Engineer: The target is the rRNA maturation RNase YbeY from Candidatus Berkelbacteria: MGCVKNCKRKTFVIRLKNLSTIKLDEKILYRFSKQIIDKSYHVEIIFVNKKKIKILNQKYRNLNQETDILTFTDEKKDSLHQIIICPEIAEKNSHQYNNNFEKELELLIFHGLQHIIGKHHL

The starting design is a 64-residue minibinder: VKLDDRTVRIDVDLGGRARLRARGDDPREDVERDFDSEDEAEDFAFDNFRHPTIEVYREEEPAR

Predicted starting complex, target first:
């Protein structure tokens, strides 16, 4: 009789929540995120419209402007880390950078995840 | 037809095989299914549920 239940740990959680009106391929974005982040992180990636991200940017950064991404993390690795992305702005930016939309979203996710990882290498 | 938003639990053994569990509002709507890999379980989740929240639990070998 082994102690099997104590050998399992919650090693990775990625939550994707699309609160925007833009249709997203959540499976592709999940797979991309999984390749980047350490198994021990808990990350929520939330897609919001322009109005919502502007409100969040004002509230937490004191900047009254739109942004494509906000990242919320702390020094505790097992905390829930959050990446907030505005896909409407990402789509607009994809045209400016000659990227397709899906690649722009992947770039934003990558930058958000790297920011979270960087906080835990200090 | 995709169903509803769900938390989907995936348990992965040391051999890489996966068991998916997703609870419904009614126990008769619960889903439990085995897959040869974690990736296949994840694909099933995204193909069959609206906006699934994936939680993965892995067996890990003790450090030597």
């Amino acid at each position: 009789m082994g102690c099997v239940k104590n050998c399992k740990r919650k090693t990775f959680v990625i939550r994707l929540k699309n609160l925007s009106t833009i249709k997203l391929d959540e499976k592709i974005l999940y797979r991309f995120s999984k390749q980047i982040i350490d198994k021990s992180y808990h990350v929520e990636i939330i897609f919001v419209n322009k109005k919502k991200i502007k409100i969040l940017n004002q509230k937490y950064r004191n900047l009254n402007q739109e942004t494509d991404i906000l990242t919320f993390t702390d020094e505790k690795k097992d905390s829930l880390h959050q990446i907030i992305i505005c896909p409407e702005i990402a789509e607009k930016n994809s045209h400016q950078y000659n990227n397709n939309f899906e690649k722009e979203l992947e770039l934003l996710i990558f930058h958000g995840l790297q920011h979270i990882i960087g906080k835990h290498h200090l | 037809v995709k169903l509803d938003d769900r938390t989907v639990r995936i348990d992965v053994d040391l051999g890489g095989r996966a068991r998916l569990r997703a609870r419904g509002d009614d126990p008769r709507e619960d889903v439990e299914r085995d897959f040869d890999s974690e990736d296949e379980a994840e694909d099933f989740a995204f193909d069959n549920f609206r906006h699934p929240t994936i939680e993965v639990y892995r067996e890990e070998e003790p450090a030597r």

Which site are we considering?

Analyst: The target's strand running from Lys8 to Asn18, and a helical face bearing Glu26, Lys27, Tyr30, Arg31 and Lys34. The starting design has no reliable placement on the target. Every structure and change in binding here is predicted, not measured.

Engineer: The first trial changes the binder's Phe46 to Lys, in its helix, and Ile54 to Tyr, in its fourth strand. Is tighter binding predicted?

Analyst: No, weaker. This variant also lacks a reliable placement, so contacts cannot explain the result.

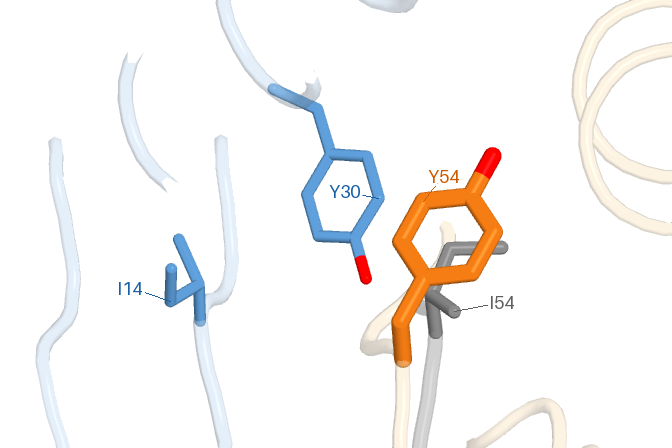
Ile54 to Tyr near target Ile14 and Tyr30, with the old side chain gray, the new one orange and target residues blue. These views use one predicted model apiece and draw its polar contacts as dashes; the text counts only contacts that most of the models share.

Engineer: Is Phe46 to Leu predicted to harm or help?

Analyst: To help greatly. The binder now docks convincingly, with Leu46 against the target's Lys27 and Tyr30. A smaller, flexible hydrophobic side chain probably fits there better than a rigid ring. This becomes the current lead.

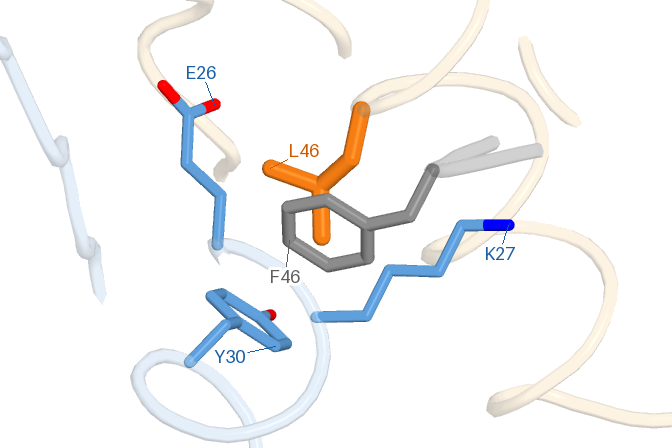
Phe46 to Leu, with target Glu26, Lys27 and Tyr30.

Engineer: With Asp5 to Glu in a loop and Tyr57 to Thr in the fourth strand, would you expect a stronger or weaker binder?

Analyst: Stronger. Glu5 keeps the salt bridge to target Arg15. Tyr57 lay against target Arg9 and Lys10; Thr, well suited to strands, retains the Arg9 contact and hydrogen-bonds to Thr11. The binder's Arg58 loses a backbone bond to target Arg9 and its Asp11 leaves Lys8, while its Glu60 gains a backbone bond to Lys8. Neither change can be credited alone, and both enter the current lead.

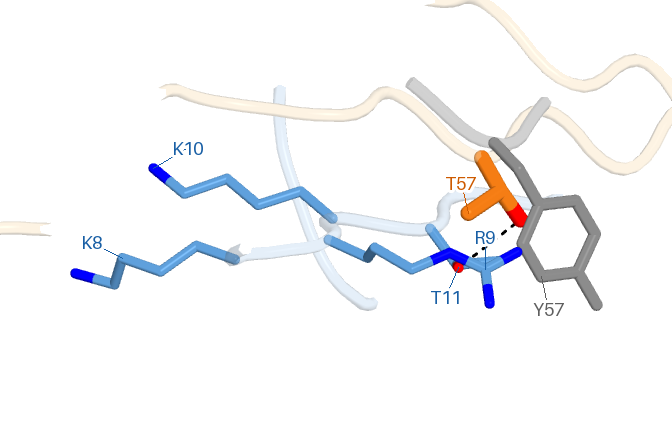
Tyr57 to Thr, with target Lys8, Arg9, Lys10 and Thr11.

Engineer: Does Glu42 to Ala, in the helix, enhance predicted binding?

Analyst: No, it is essentially unaltered. Ala still touches target Tyr30 but gives up the hydrogen bond to it and the salt bridge to Lys34. Those bonds seem dispensable, and the current lead keeps Glu.

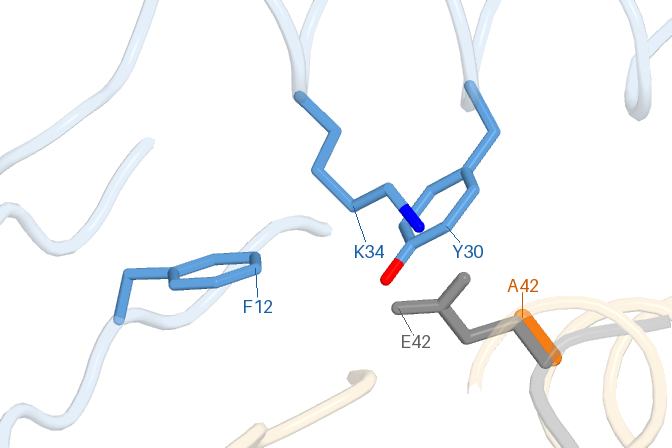
Glu42 to Ala, with target Phe12, Tyr30 and Lys34.

Engineer: Do His51 to Asn and Thr53 to Ile tighten modelled binding?

Analyst: No, it is about as tight. In its loop, Asn51 preserves the backbone hydrogen bond to target Arg15 and the contact with Lys17, adding a bond to Asn18's backbone. On the strand, Ile53 rests on Arg15 as Thr did. Neither is kept.

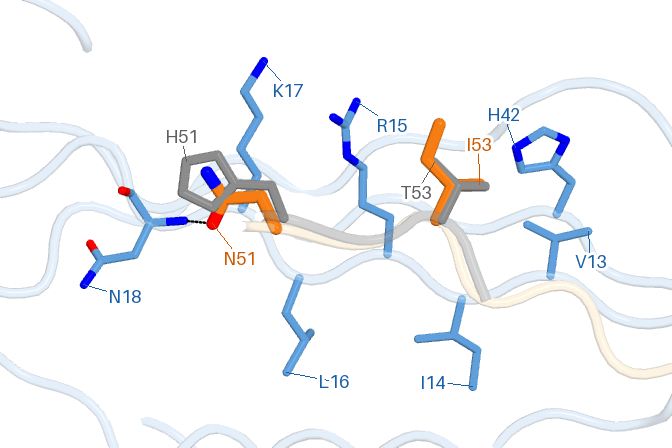
His51 to Asn and Thr53 to Ile, with target Val13 through Asn18.

Engineer: Is Glu5 to Tyr harmful or helpful?

Analyst: Harmful, the prediction suggests. The salt bridge to target Arg15 disappears, and Tyr only grazes that residue. Since Asp and Glu both form the bridge, negative charge is probably what matters. Glu stays.

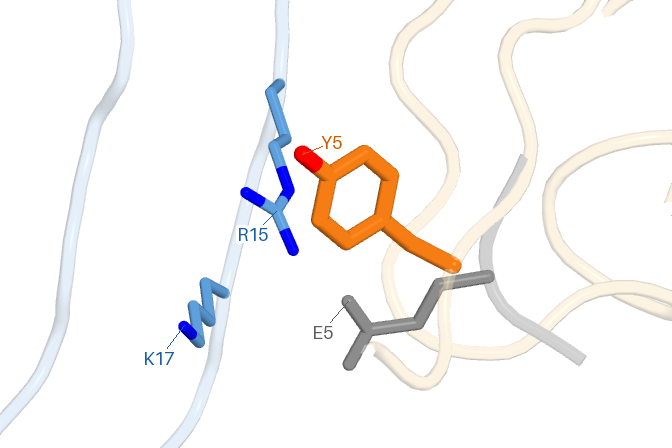
Glu5 to Tyr, with target Arg15 and Lys17.

Engineer: Would Glu42 to Phe, with Arg58 to Tyr in the fourth strand, make a stronger or weaker binder?

Analyst: Much weaker, as modelled. Phe42 trades its polar bonds for packing against target Ile14, Tyr30 and Lys34. Tyr58 keeps the backbone bond to Lys10, removes a positive charge near Lys34, and reaches Phe12 and Lys39. But the binder's Asp39 and Asp43 lose contact with target Arg31 and Lys27, respectively. The added bulk may displace the helix, and both changes are dropped.

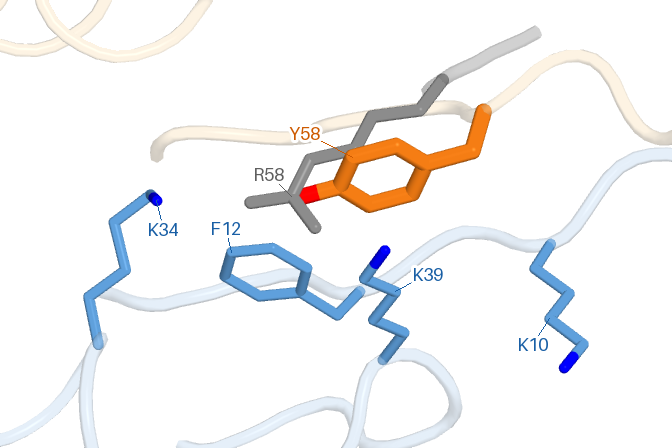
Arg58 to Tyr, with target Lys10, Phe12, Lys34 and Lys39.

Engineer: Does Asp11 to Ser, in the first strand, with Arg58 to Phe enhance binding?

Analyst: No, predicted binding falls. Ser loses the salt bridge to target Arg9, while Phe58 makes the same contacts as Tyr did. The lost bridge could be responsible, but so could the ring. The current lead stands.

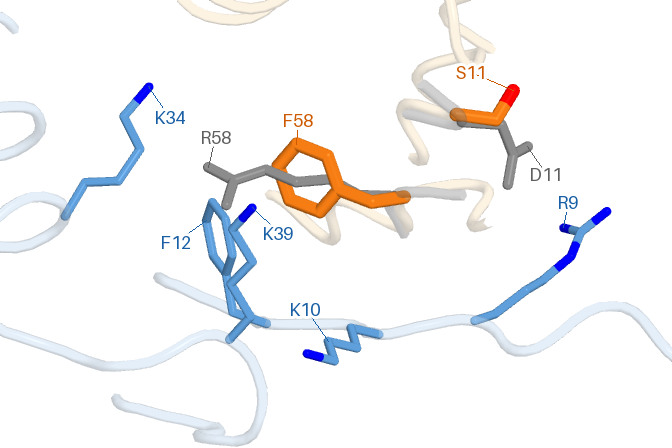
Arg58 to Phe and Asp11 to Ser, with target Arg9, Lys10, Phe12 and Lys34.

Engineer: Does changing Leu46 back to Phe give tighter binding than the current lead?

Analyst: No, it is predicted to bind far less tightly. Phe touches target Glu26 as well as Lys27 and Tyr30, yet the binder's Glu5 and His51 lose their bonds to Arg15, and its Asp43 no longer leans on Lys27. The ring seems to push the interface out of alignment, so Leu stays.

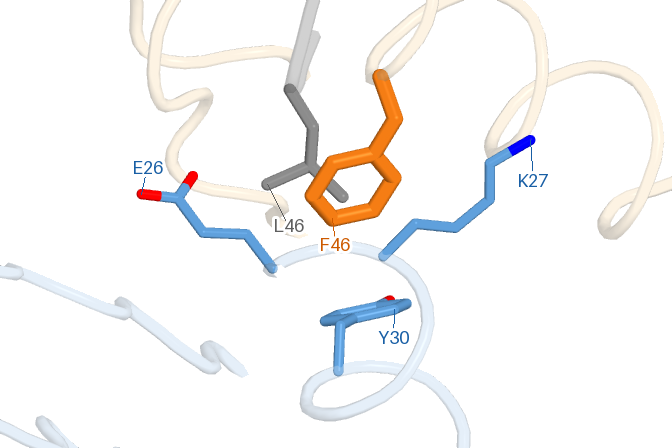
Leu46 to Phe, with target Glu26, Lys27 and Tyr30.

Engineer: Are Ile54 to Val and Val56 to Phe harmful or helpful?

Analyst: Very harmful, by prediction, and the binder no longer docks reliably. In the current lead, which stands, these residues pair backbones with target Ile14 and Phe12, while their side chains meet Tyr30 and Phe12. Shrinking one and enlarging the other may spoil a close fit.

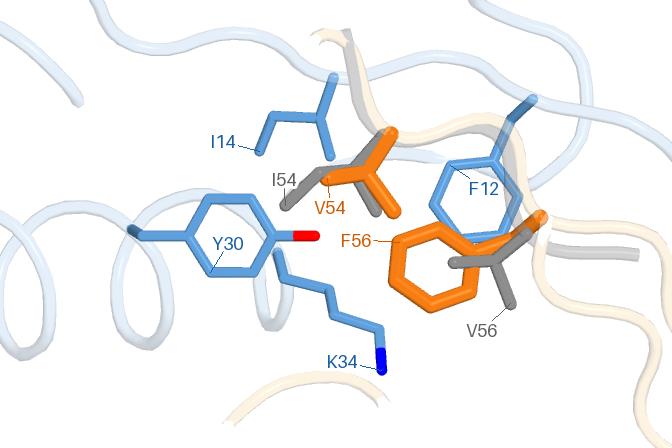
Val56 to Phe and Ile54 to Val, with target Phe12, Ile14, Tyr30 and Lys34.

Engineer: With Asp11 to Ser and, in the helix, Glu38 to Arg, is the binder stronger or weaker?

Analyst: Much weaker, in the prediction. Ser again forfeits the bridge to target Arg9. Arg38 touches Phe12 but replaces a salt bridge to Lys34 with a like charge, and the binder's Asp39 lets go of target Arg31. Repulsion plausibly contributes, though Arg38 is not tried alone. Neither is kept.

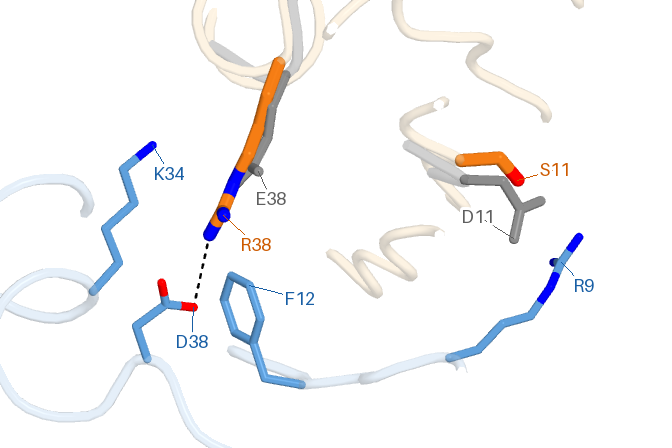
Glu38 to Arg and Asp11 to Ser, with target Arg9, Phe12, Lys34 and Asp38.

Engineer: Do Glu38 to Trp and Leu46 to Glu enhance binding?

Analyst: No, they sharply reduce predicted binding, leaving no dependable placement. Trp removes the acid that paired with target Lys34, and Glu puts a charge where Leu nestled against Lys27 and Tyr30. Either could be responsible, and both are dropped.

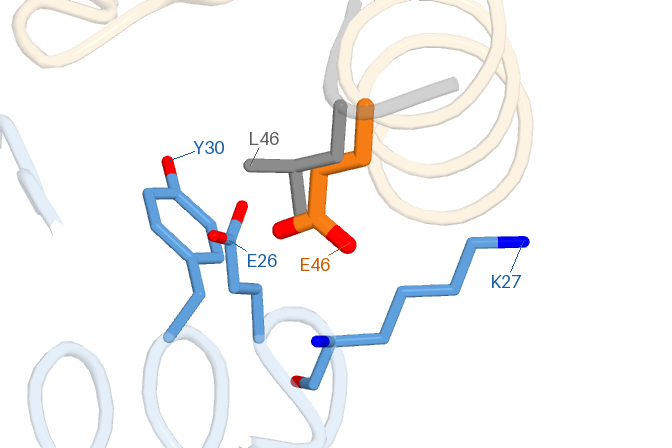
Leu46 to Glu, with the variant overlaid on the earlier design's pose beside target Glu26, Lys27 and Tyr30.

Engineer: Do Glu42 to Asp and His51 to Asn give tighter binding?

Analyst: No, predicted binding is much the same. The shorter acid still bridges to target Lys34 and touches Tyr30, though without the hydrogen bond. Asn51 again keeps the contacts of His and adds the bond to Asn18. The current lead is unchanged.

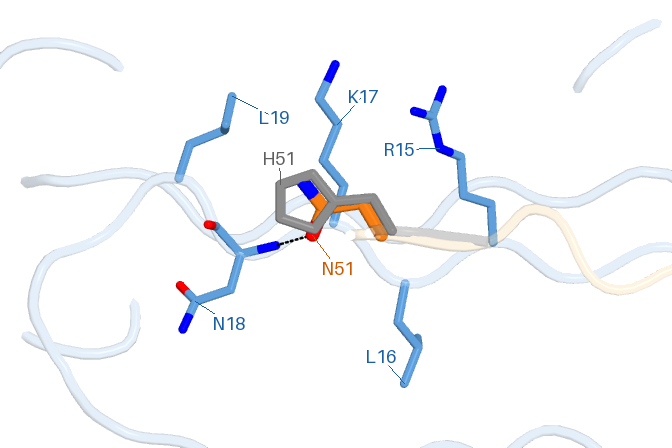
His51 to Asn, with target Arg15 through Leu19.

Engineer: Are Asp43 to Ala, in the helix, and His51 to Arg harmful or helpful?

Analyst: Very harmful, the prediction indicates. Ala43 loses the salt bridge to target Arg31 and scarcely reaches Lys27, and the binder's Asp39 also leaves Arg31. Arg51 loses the backbone bond to Arg15 and only brushes the target, perhaps repelled by Arg15 and Lys17. The effects cannot be separated, and neither change is kept.

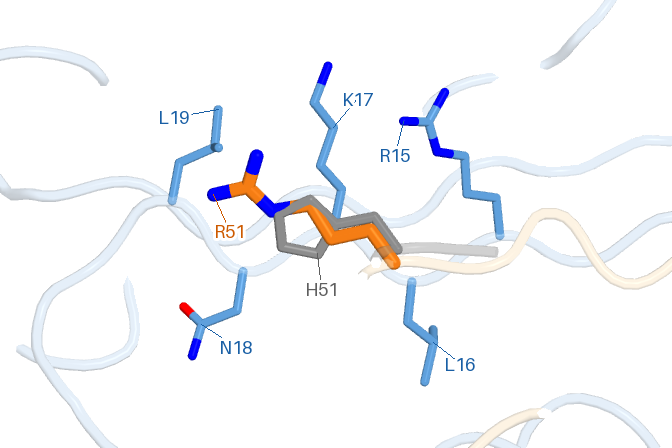
His51 to Arg, with target Arg15 through Leu19.

Engineer: Would Thr53 to Ile alone make a stronger or weaker binder?

Analyst: Neither; predicted binding is comparable. Both branched side chains lie against target Arg15, so the hydroxyl seems unimportant. Thr stays.

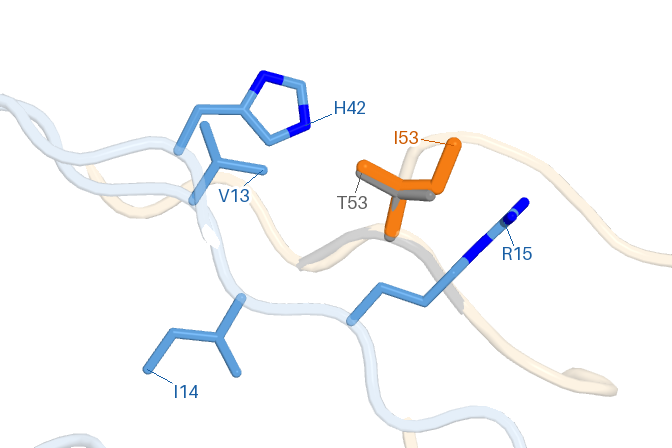
Thr53 to Ile, with target Val13, Ile14, Arg15 and His42.

Engineer: Does Glu61 to Ala, in the loop at the binder's end, enhance binding?

Analyst: No, modelled binding is about the same. Neither residue makes lasting contact with the target, and Glu stays.

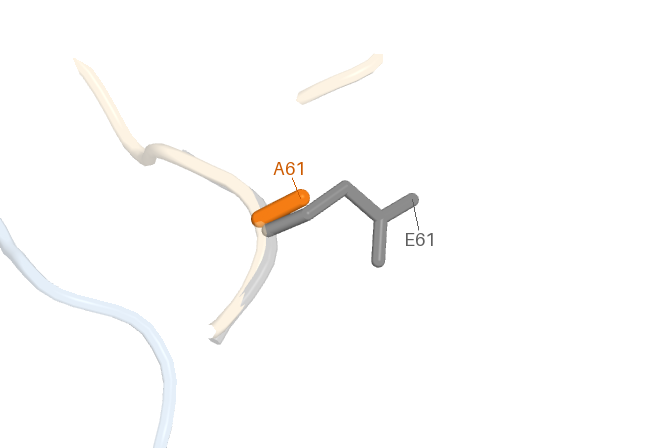
Glu61 to Ala, with no target residue close enough to draw.

Engineer: Does Asp39 to Ile, in the helix, tighten binding?

Analyst: No, it is predicted to be about as tight, so Asp stays. Ile gives up salt bridges to target Arg31 and Lys34 and a backbone bond to Arg31, hardly touching either. Neighboring acids may compensate. Losing Asp39's contacts is therefore unlikely to explain the earlier setbacks by itself.

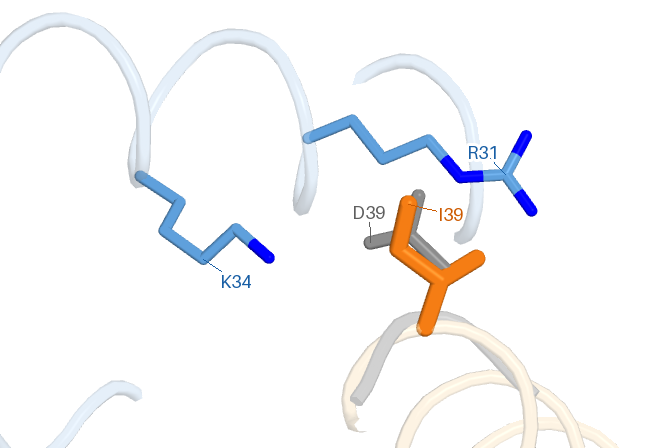
Asp39 to Ile, with target Arg31 and Lys34.

Engineer: Which design is best overall?

Analyst: The one carrying Phe46 to Leu, Asp5 to Glu and Tyr57 to Thr, which docks confidently and is predicted to bind far better than the start: VKLDERTVRIDVDLGGRARLRARGDDPREDVERDFDSEDEAEDFALDNFRHPTIEVTREEEPAR

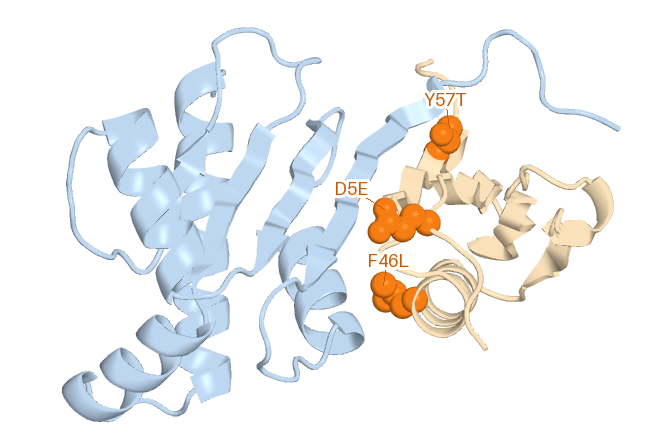
The whole final complex, with the target pale blue, the binder pale orange and side chains that differ from the start as orange spheres.

Engineer: What does this target want from a binder?

Analyst: The predictions favor Leu46 against the target's Lys27 and Tyr30, beside a strand whose residues 54, 56, 58 and 60 pair with the target's backbone. That strand is best left with Ile54, Val56 and Thr57, though none is tested alone.

They also favor acids facing this positively charged site, most clearly at binder position 5, opposite Arg15. Evidence for Asp11, Glu38 and Asp43 comes only from paired changes. Position 51 accepts His or Asn, while 39, 42, 53 and 61 each tolerate some substitution.

Avoid Phe at 46 and Tyr at 5. More tentatively, avoid charge at 46, Arg at 38 or 51, and aromatic rings at 38, 42, 54, 56 or 58, even where they add contacts.